Student: The target is a bacterial DUF433 domain-containing protein: MEEASLLKRITLDPKINHGKPTLRGLRYPVHVILELLASGMTPEEILADFPDLEPEDIQACLLYATKLSDVGTVLRVA

The starting design is an antibody Fv: VH: EVKLLESGGGLVQPGGSLKLSCAASGFKIRRDYMNWVRQAPGKGLEWIGEIEPMDDIINYTPSLKDKFIISRDNAKNTLYLQMIKVRSEDTALYYCVRIGIYPGSFASWGQGTLVTVSA VL: QAVVTQESALTTSPGETVTLTCRSSTGAAADGNYYNWVQEKPDHLFTGLIGGTSYRLPGVPARFSGSLIGDKAALTITGAQTEDEAIYFCALFDDDRHVFGGGTKLTVL

Structure prediction before any mutation:
Amino acid sequence: MEEASLLKRITLDPKINHGKPTLRGLRYPVHVILELLASGMTPEEILADFPDLEPEDIQACLLYATKLSDVGTVLRVA
Amino acid sequence: EVKLLESGGGLVQPGGSLKLSCAASGFKIRRDYMNWVRQAPGKGLEWIGEIEPMDDIINYTPSLKDKFIISRDNAKNTLYLQMIKVRSEDTALYYCVRIGIYPGSFASWGQGTLVTVSA
Amino acid sequence: QAVVTQESALTTSPGETVTLTCRSSTGAAADGNYYNWVQEKPDHLFTGLIGGTSYRLPGVPARFSGSLIGDKAALTITGAQTEDEAIYFCALFDDDRHVFGGGTKLTVL
């Protein structure tokens, strides 16, 4: 899956969730998906619990978090 | 099985305060949008507000913002509605509502707790 | 502030297709908003039917469907049954808030 295609799944709309990242224009907050993964849930378990989600949505959340972690490192060094 | 049980309703005088509880089981309220909705006698539904998953952000109907405080205790799996300086028009059945795994859906409802404001 | 408007009452017959509508005063049918549908039966038995404008909730009969028709949200019951006699509320989600319509009383004769 190309990075640009995955990142298009991330919605930054000030009218949705106070502008926090969500998935595909719906109220699926990226931070909730990331917290479920961090708690030890597998992608398969998450998809079973949230049938509106697609496997690429979970990949998109991880890619988004990866990009954010890289930005934070640059700012601290500066 | 998802269950929501409201409690704490009853008779209250105008100007009084009341705190409603919603005990949840079968899911973790921390993971979902949790809502309060009310229905006055013979009237339709009025959304009061919601608390967002995983954080403490609360969205209210603007005209009701000064009348209510929504909170939760994740350890007790319980949602709360604090009612402030109640008036006769606050007489209603108060429902705890989970927006389930489908965003924007009012998927699971409690049976309601009756608040009666009477002089 | 959005005002959400529904028909006050509709009558249908068993086996007929009936469509309930829901309109917002702001006309925001597409960008960043969606509609939900809820059924109320006696005594105050509420059941979620549709979320996200068109997503039928688990356990909801297939005869219920949600859609957009022009500037309105629609709940369609294909082949209405007598047990579908109820009050149906729509709720607009917009700008991190929900607004209920006044409800439609559906009578099935």
């Amino acid at each position: 899956m190309e990075e640009a295609s995955l990142l298009k799944r991330i919605t930054l709309d000030p009218k949705i969730n106070h502008g926090k990242p969500t998935l595909r224009g719906l109220r699926y907050p990226v931070h909730v998906i990331l917290e479920l993964l961090a708690s030890g849930m597998t992608p398969e378990e998450i998809l079973a619990d949230f049938p509106d989600l697609e496997p690429e949505d979970i990949q998109a959340c991880l890619l988004y978090a990866t990009k954010l972690s890289d930005v934070g490192t640059v700012l601290r060094v500066a | 099985e998802v269950k929501l049980l409201e409690s704490g309703g009853g008779l209250v005088q105008p100007g009084g305060s009341l705190k409603l509880s919603c005990a949840a089981s079968g899911f973790k309220i921390r993971r979902d949008y949790m809502n309060w909705v009310r229905q006055a006698p013979g009237k339709g539904l009025e959304w009061i507000g919601e608390i967002e998953p995983m954080d403490d952000i609360i969205n209210y109907t603007p005209s009701l913002k000064d009348k209510f405080i929504i909170s939760r205790d994740n350890a007790k799996n319980t949602l709360y509605l604090q009612m402030i300086k109640v008036r006769s028009e606050d007489t209603a059945l108060y429902y705890c509502v989970r927006i389930g795994i489908y965003p924007g859906s009012f998927a699971s409802w409690g049976q309601g707790t009756l608040v009666t404001v009477s002089a | 502030q959005a005002v959400v408007t529904q028909e006050s009452a509709l009558t249908t017959s068993p086996g007929e297709t009936v469509t309930l509508t829901c309109r917002s005063s702001t006309g925001a049918a597409a960008d960043g908003n969606y509609y939900n549908w809820v059924q109320e039966k006696p005594d105050h038995l509420f059941t979620g039917l549709i979320g996200g404008t068109s997503y039928r909730l688990p356990g909801v009969p297939a005869r219920f469907s949600g859609s957009l028709i022009g500037d309105k949200a629609a709940l369609t019951i294909t082949g209405a049954q007598t047990e579908d006699e109820a009050i149906y509320f729509c709720a607009l989600f917009d700008d991190d808030r929900h607004v209920f319509g006044g409800g439609t009383k559906l009578t099935v004769l």

How does it sit?

Tutor: The structures here are computed, so every binding effect is a prediction, not a measurement. Numbering runs sequentially along each chain; binder residues carry VH or VL, and all others are the target's.

Target R27 forms salt bridges with VH E50, VH E52 and VL D96. The target loop from K15 to K20 makes polar contacts with both chains. VH M54 rests on helical H31, V32 and E35, while CDR-H3 reaches Y28 and the stretch from D49 to P51.

Student: VH R30 pairs with E35, VH G100 has no stable contact, and VH Y102 lies against P51. Can I order VH R30->E / VH G100->R / VH Y102->L without worrying about losing binding?

Tutor: Yes, binding is predicted to improve, and this becomes the running best. VH R100 meets F50, and VH L102 nestles against Y28, D52 and L53. The salt bridges from VH 30 to E35 and VH E52 to R27 disappear. The new packing may outweigh those losses, though the edits' shares are unresolved here.

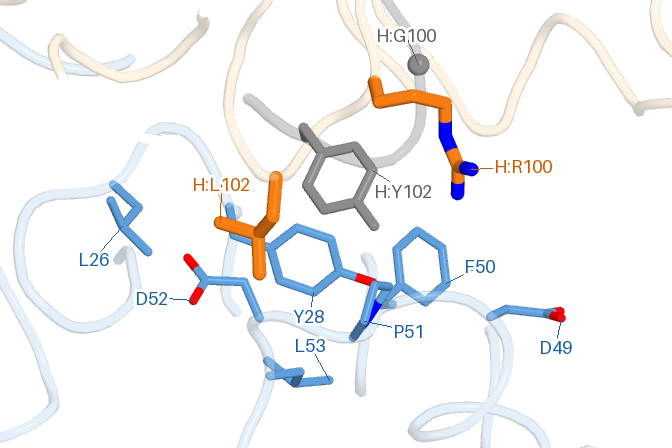
VH Y102->L / VH G100->R near Y28, F50 and D52, with old side chains gray, new ones orange and target residues blue. Throughout, dashed lines are the polar contacts of just the one model drawn; the text follows the consensus of the predictions, so the two can differ.

Student: VH I101 now leans on Y28. How does VH I101->G stack up against the running best?

Tutor: Ahead in predicted binding, so it is kept. The glycine makes a backbone-to-backbone hydrogen bond with R27. Shedding a branched side chain probably lets the loop settle closer.

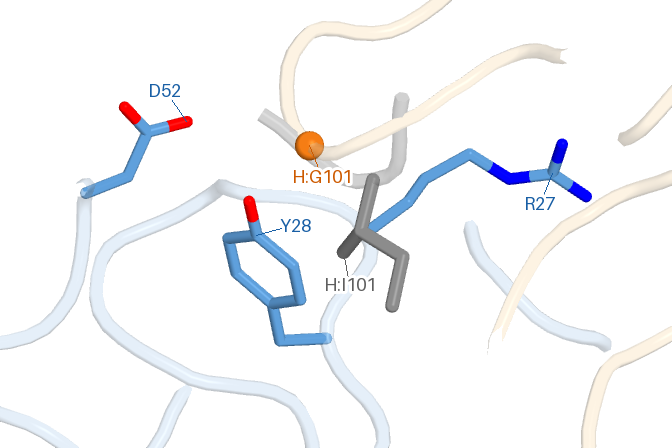
VH I101->G near R27, Y28 and D52, with the old binder overlaid on the new pose.

Student: VL G32 grazes D13 and K15, VL Y34 grazes I16 and G25, and VL D95 grazes P14 and K15. What happens with VL G32->A / VL Y34->I / VL D95->E?

Tutor: Predicted binding weakens, so these edits are dropped. VL I34 loses touch, and the other two only brush K15. Salt bridges from VL D94 to K15 and VH R100 to D49 also go, suggesting an indirect cost.

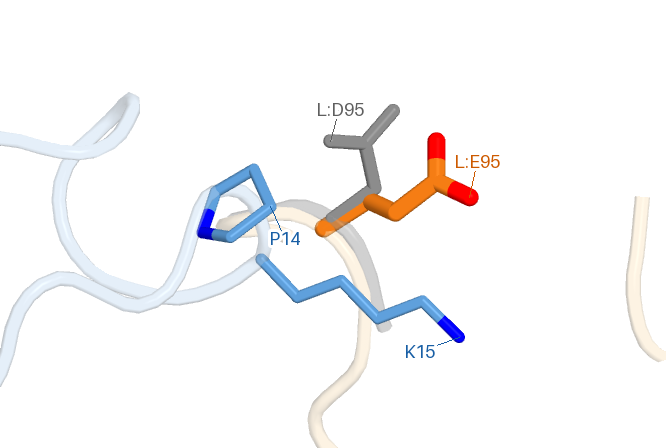
VL D95->E beside P14 and K15.

Student: VH R100 lies against Y28 and F50, and holds D49 by a salt bridge and a hydrogen bond to its backbone. Which way does VH R100->G shift affinity?

Tutor: Sharply downward, in the prediction. Glycine keeps none of those contacts. Arginine probably suits this patch because its long stem can cover aromatic rings while its charged tip reaches an acid.

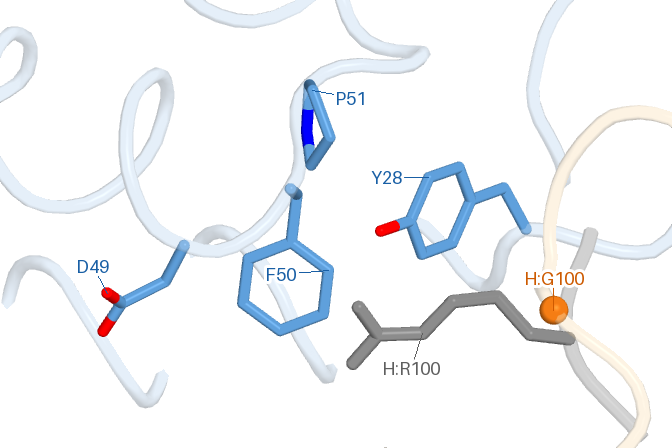
VH R100->G with Y28, D49 and F50.

Student: VH E50 forms a salt bridge with R27. Would you tag VH E50->M better, worse or tie?

Tutor: Far worse, as modelled. No reliable pose emerges, so new contacts are unknown. Methionine cannot balance the charge of R27, which is a plausible cause.

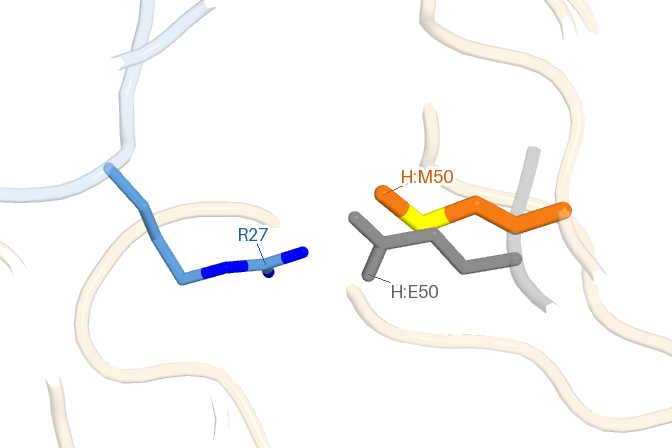
VH E50->M with R27.

Student: Back to VH R100 and its hold on Y28, D49 and F50. Can I safely order VH R100->A?

Tutor: No, expect a large drop in binding. Alanine makes no lasting contact, and the bond from VH G101 to R27 goes too. Since alanine suffers as glycine does, the missing side chain is a likelier cause than extra backbone flexibility.

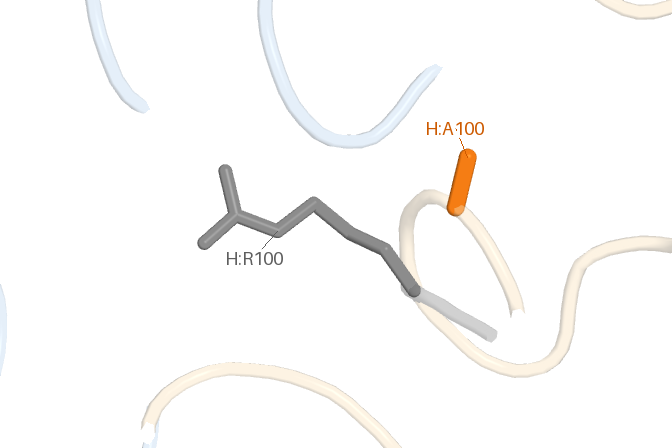
VH R100->A, with the old binder overlaid on the new pose.

Student: VL G32 only skims D13 and K15. How does VL G32->P compare with the running best?

Tutor: Roughly level in predicted binding, so glycine stays. Proline presses against K15 and I16, and VL D96 gains contact with H18, but VH G101 loses its bond to R27. These changes may cancel.

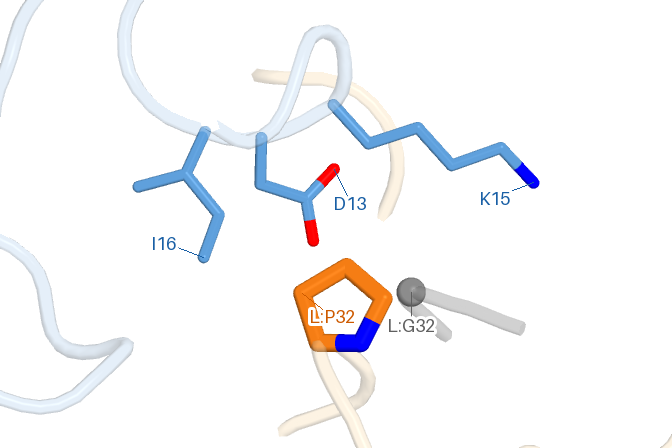
VL G32->P beside D13, K15 and I16.

Student: VH E50 and VL D96 pair with R27, and VH G101 bonds to its backbone. VL D96 also touches I16 and bonds to the backbone of N17 and H18. What happens with VH E50->D / VH G101->L / VL D96->F?

Tutor: Computed binding gets much weaker. The shorter VH D50 scarcely reaches R27, VH L101 rests on Y28, and VL F96 lies along K15 to H18. Added nonpolar contact apparently cannot replace the lost salt bridges and hydrogen bonds.

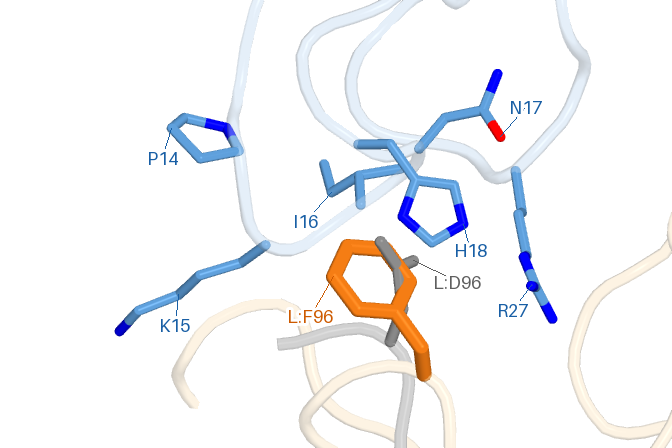
VL D96->F with the P14 to H18 loop and R27.

Student: VH R31 touches L36, M41 and F50 and pairs with D49. VH E52 hydrogen-bonds to H18, and the VL D31 backbone to K15. Predict the direction for VH R31->Y / VH E52->N / VL D31->S.

Tutor: Steeply downward for predicted affinity. VH Y31 sits on V32 and L36, VH N52 switches to N17, and VL S31 keeps the backbone bond. That points tentatively to the VH edits, including the lost charge pair with D49.

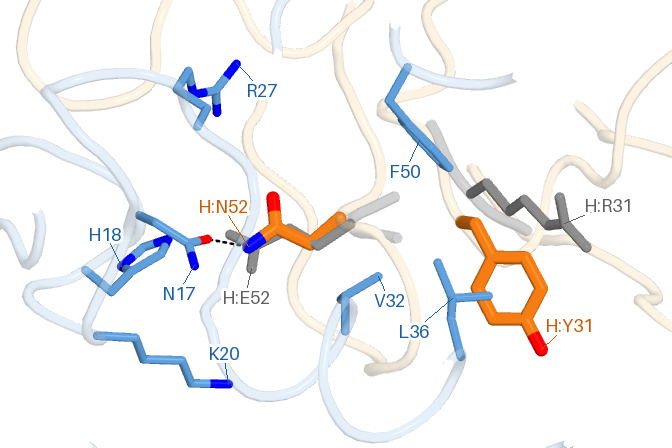
VH R31->Y / VH E52->N with N17, H18, V32 and L36.

Student: VH Y33 hydrogen-bonds to N17 and lies against R27. VL Y34 skims I16 and G25, and VL D95 skims P14 and K15. Is VH Y33->K / VL Y34->H / VL D95->I better, worse or a tie?

Tutor: Much worse by prediction, with no dependable pose to inspect. Lysine beside R27 could repel it, but this mutant doesn't isolate that edit.

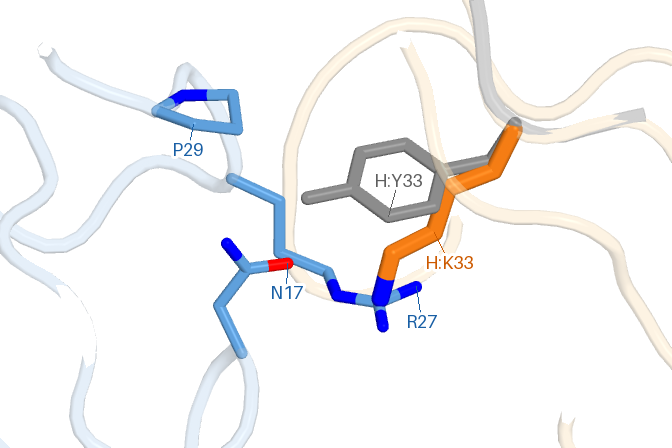
VH Y33->K near N17, R27 and P29, with the mutant overlaid on the earlier pose.

Student: VH I99 has no persistent target contact. Can I order VH I99->E without losing binding?

Tutor: Yes, binding is expected to improve, and this is the new running best. VH E99 forms a salt bridge with R27, and the VH G101 backbone gains a bond to Y28. Arginine can engage several carboxylates, so the added acid probably completes its pocket.

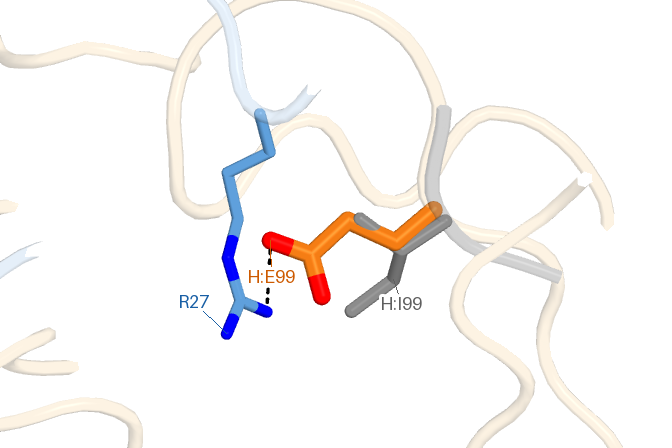
VH I99->E beside R27.

Student: VH N59 bonds to H18, VL Y34 now rests on I16, and VL D96 grips the backbone of K15, N17 and H18 while pairing with R27. How does VH N59->Q / VL Y34->E / VL D96->Y stack up?

Tutor: Far behind in modelled binding. VH Q59 hardly reaches H18, and VL E34 loses contact. VL Y96 still bonds to the loop's backbone but offers R27 no charge, and VL D94 loses its bridge to K15. The missing charge pairs may explain much of it.

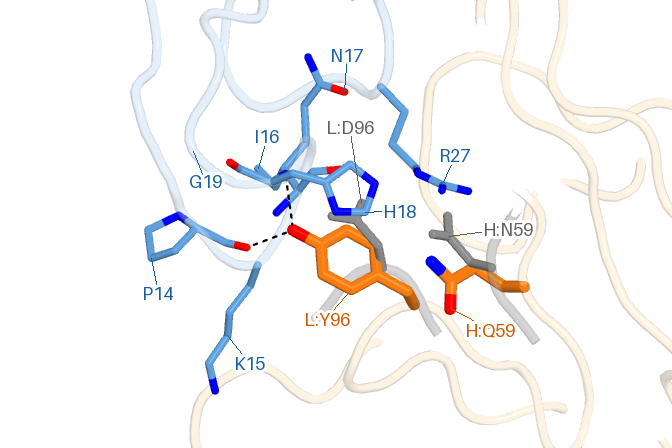
VL D96->Y / VH N59->Q with the P14 to G19 loop and R27.

Student: VH Y33 contacts N17, R27 and P29, the VH G101 backbone bonds to R27 and Y28, and VL D95 brushes P14 and K15. What happens with VH Y33->D / VH G101->M / VL D95->E?

Tutor: Predicted binding falls greatly, and the pose is too uncertain to read. Losing the ring or crowding the glycine site could each contribute.

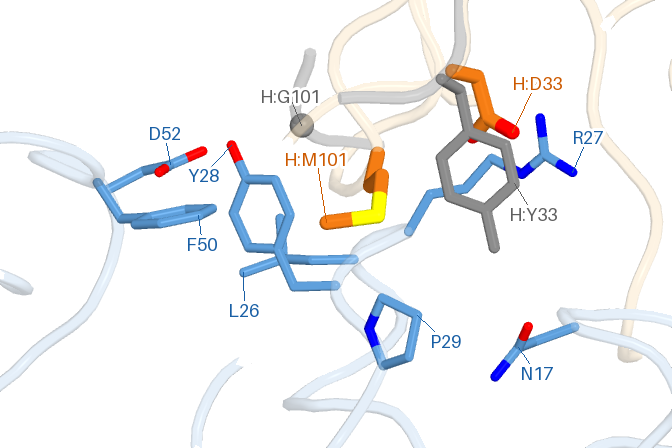
VH G101->M / VH Y33->D near N17, R27 and Y28, with the mutant overlaid on the earlier pose.

Student: VH R100 now bonds to the D49 backbone and covers F50. VH L102 touches L26, and VH P103 touches R27. Which way does VH R100->K / VH L102->Y / VH P103->T move affinity?

Tutor: Downward, as computed. VH K100 keeps the D49 bond, VH Y102 meets L26 and D52, and the VH T103 backbone bonds to D52. These positions give up packing against F50 and R27, which may matter more than their gains.

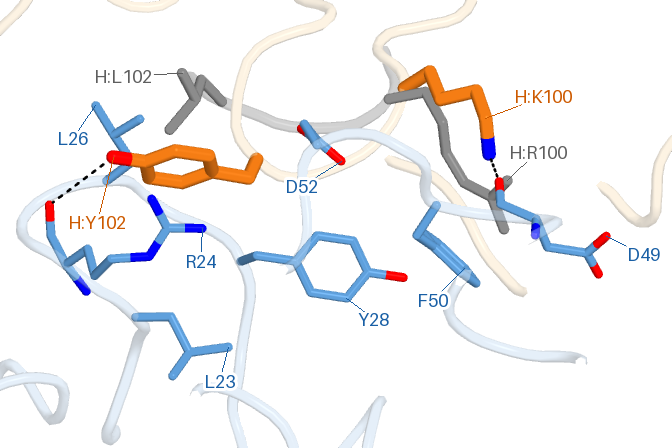
VH L102->Y / VH R100->K near L26, D49, F50 and D52, with the old binder overlaid on the new pose.

Student: VH G101 bonds to R27 and Y28, VL F93 flanks R27, and VL D95 grazes P14 and K15. How would you tag VH G101->R / VL F93->L / VL D95->L?

Tutor: Far worse in predicted binding. VL L93 still flanks R27, and VL L95 just reaches it. VH R101 keeps the Y28 bond but trades R27 for F50 and a salt bridge with D49, which VH R31 loses. The new arginine may simply displace an existing partner.

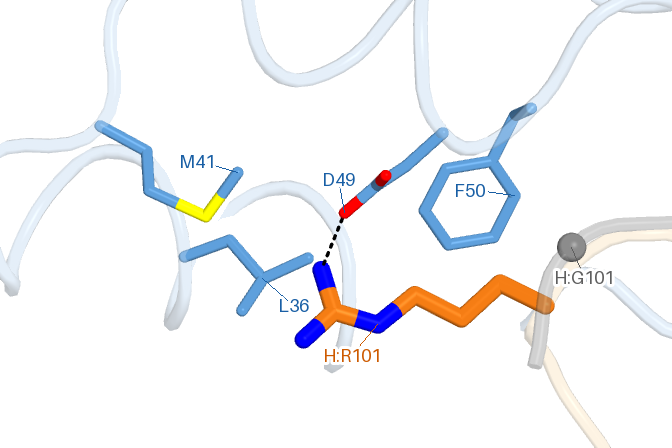
VH G101->R near M41, D49 and F50, with the old binder overlaid on the new pose.

Student: VH I57 touches H18, VH P103 touches R27, and VL Y34 touches I16. Is VH I57->N / VH P103->E / VL Y34->T safe to order?

Tutor: No, binding is predicted to drop. VH N57 stays against H18, but VL T34 loses contact and VH E103 lands near D52, where like charges probably repel.

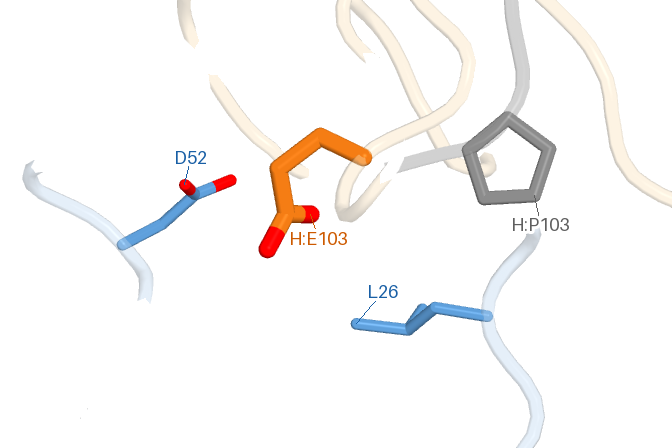
VH P103->E near L26 and D52, with the old binder overlaid on the new pose.

Student: VH Y33 contacts N17, R27 and P29, VH D55 pairs with K20, and VL Y34 meets I16. Where does VH Y33->G / VH D55->L / VL Y34->H stand against the running best?

Tutor: Far behind, by prediction. VH G33 makes no stable contact, VH L55 turns to P29 and V32, and VL H34 only skims D13 and I16. The leucine's packing probably cannot repay the lost ring and salt bridge.

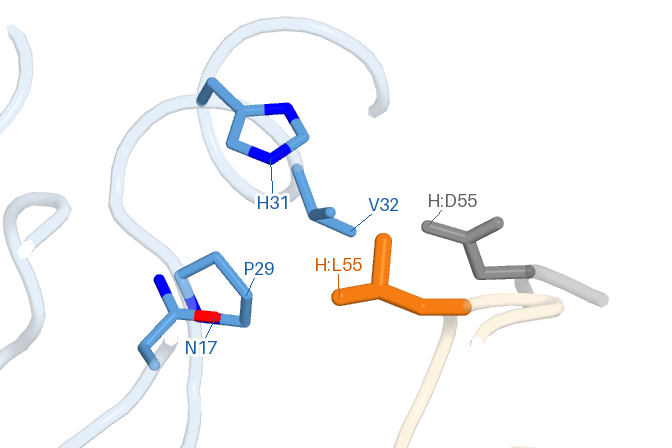
VH D55->L near P29, H31 and V32, with the old binder overlaid on the new pose.

Student: VH R100 holds D49 and F50, VH L102 meets L26, and VL N33 brushes K15. What happens with VH R100->Y / VH L102->F / VL N33->D?

Tutor: Modelled binding becomes much weaker. VH Y100 shifts to Y28, P51 and D52, VH F102 covers G25 and L26, and VL D33 gains a salt bridge with K15. Losing the arginine is a likely cause, given the single edits there.

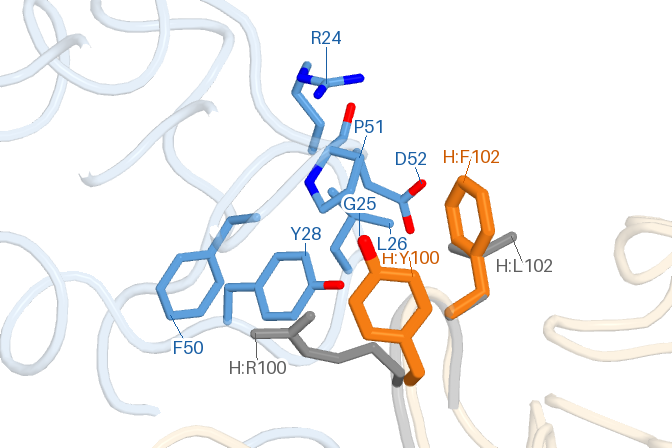
VH R100->Y / VH L102->F with L26, Y28, F50 and D52.

Student: Which design comes out best overall?

Tutor: The one carrying VH R30->E / VH I99->E / VH G100->R / VH I101->G / VH Y102->L. It is predicted to bind far better than the start, with a confidently modelled interface.

Its sequence is: VH: EVKLLESGGGLVQPGGSLKLSCAASGFKIERDYMNWVRQAPGKGLEWIGEIEPMDDIINYTPSLKDKFIISRDNAKNTLYLQMIKVRSEDTALYYCVRERGLPGSFASWGQGTLVTVSA VL: QAVVTQESALTTSPGETVTLTCRSSTGAAADGNYYNWVQEKPDHLFTGLIGGTSYRLPGVPARFSGSLIGDKAALTITGAQTEDEAIYFCALFDDDRHVFGGGTKLTVL

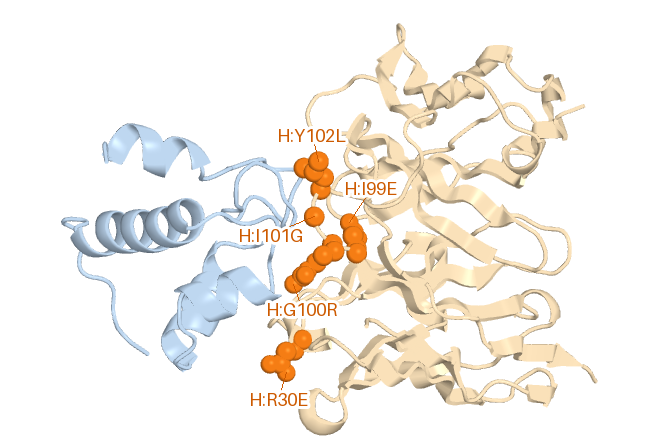
The final complex, with the target pale blue, the binder pale orange and side chains that differ from the start as orange spheres.

Student: So what does this target want from a binder?

Tutor: The predictions favor an acidic pocket for R27, made of VH E50, VH E99 and VL D96 and lined by VH Y33, VH P103 and VL F93. In CDR-H3 they also favor arginine at VH 100 to reach D49 and F50, and glycine at VH 101 for a close backbone approach. Single edits support VH 50, 99, 100 and 101.

Less certainly, since the evidence comes from combined edits, they favor keeping VH R31 by D49, VH D55 by K20, hydrogen-bonding VH E52 and VH N59 by H18, and nonpolar VH L102 by L26. They argue against removing the VH Y33 ring, adding bulk at VH 101, placing an acid beside D52, or trading the acids around R27 for hydrophobic contact.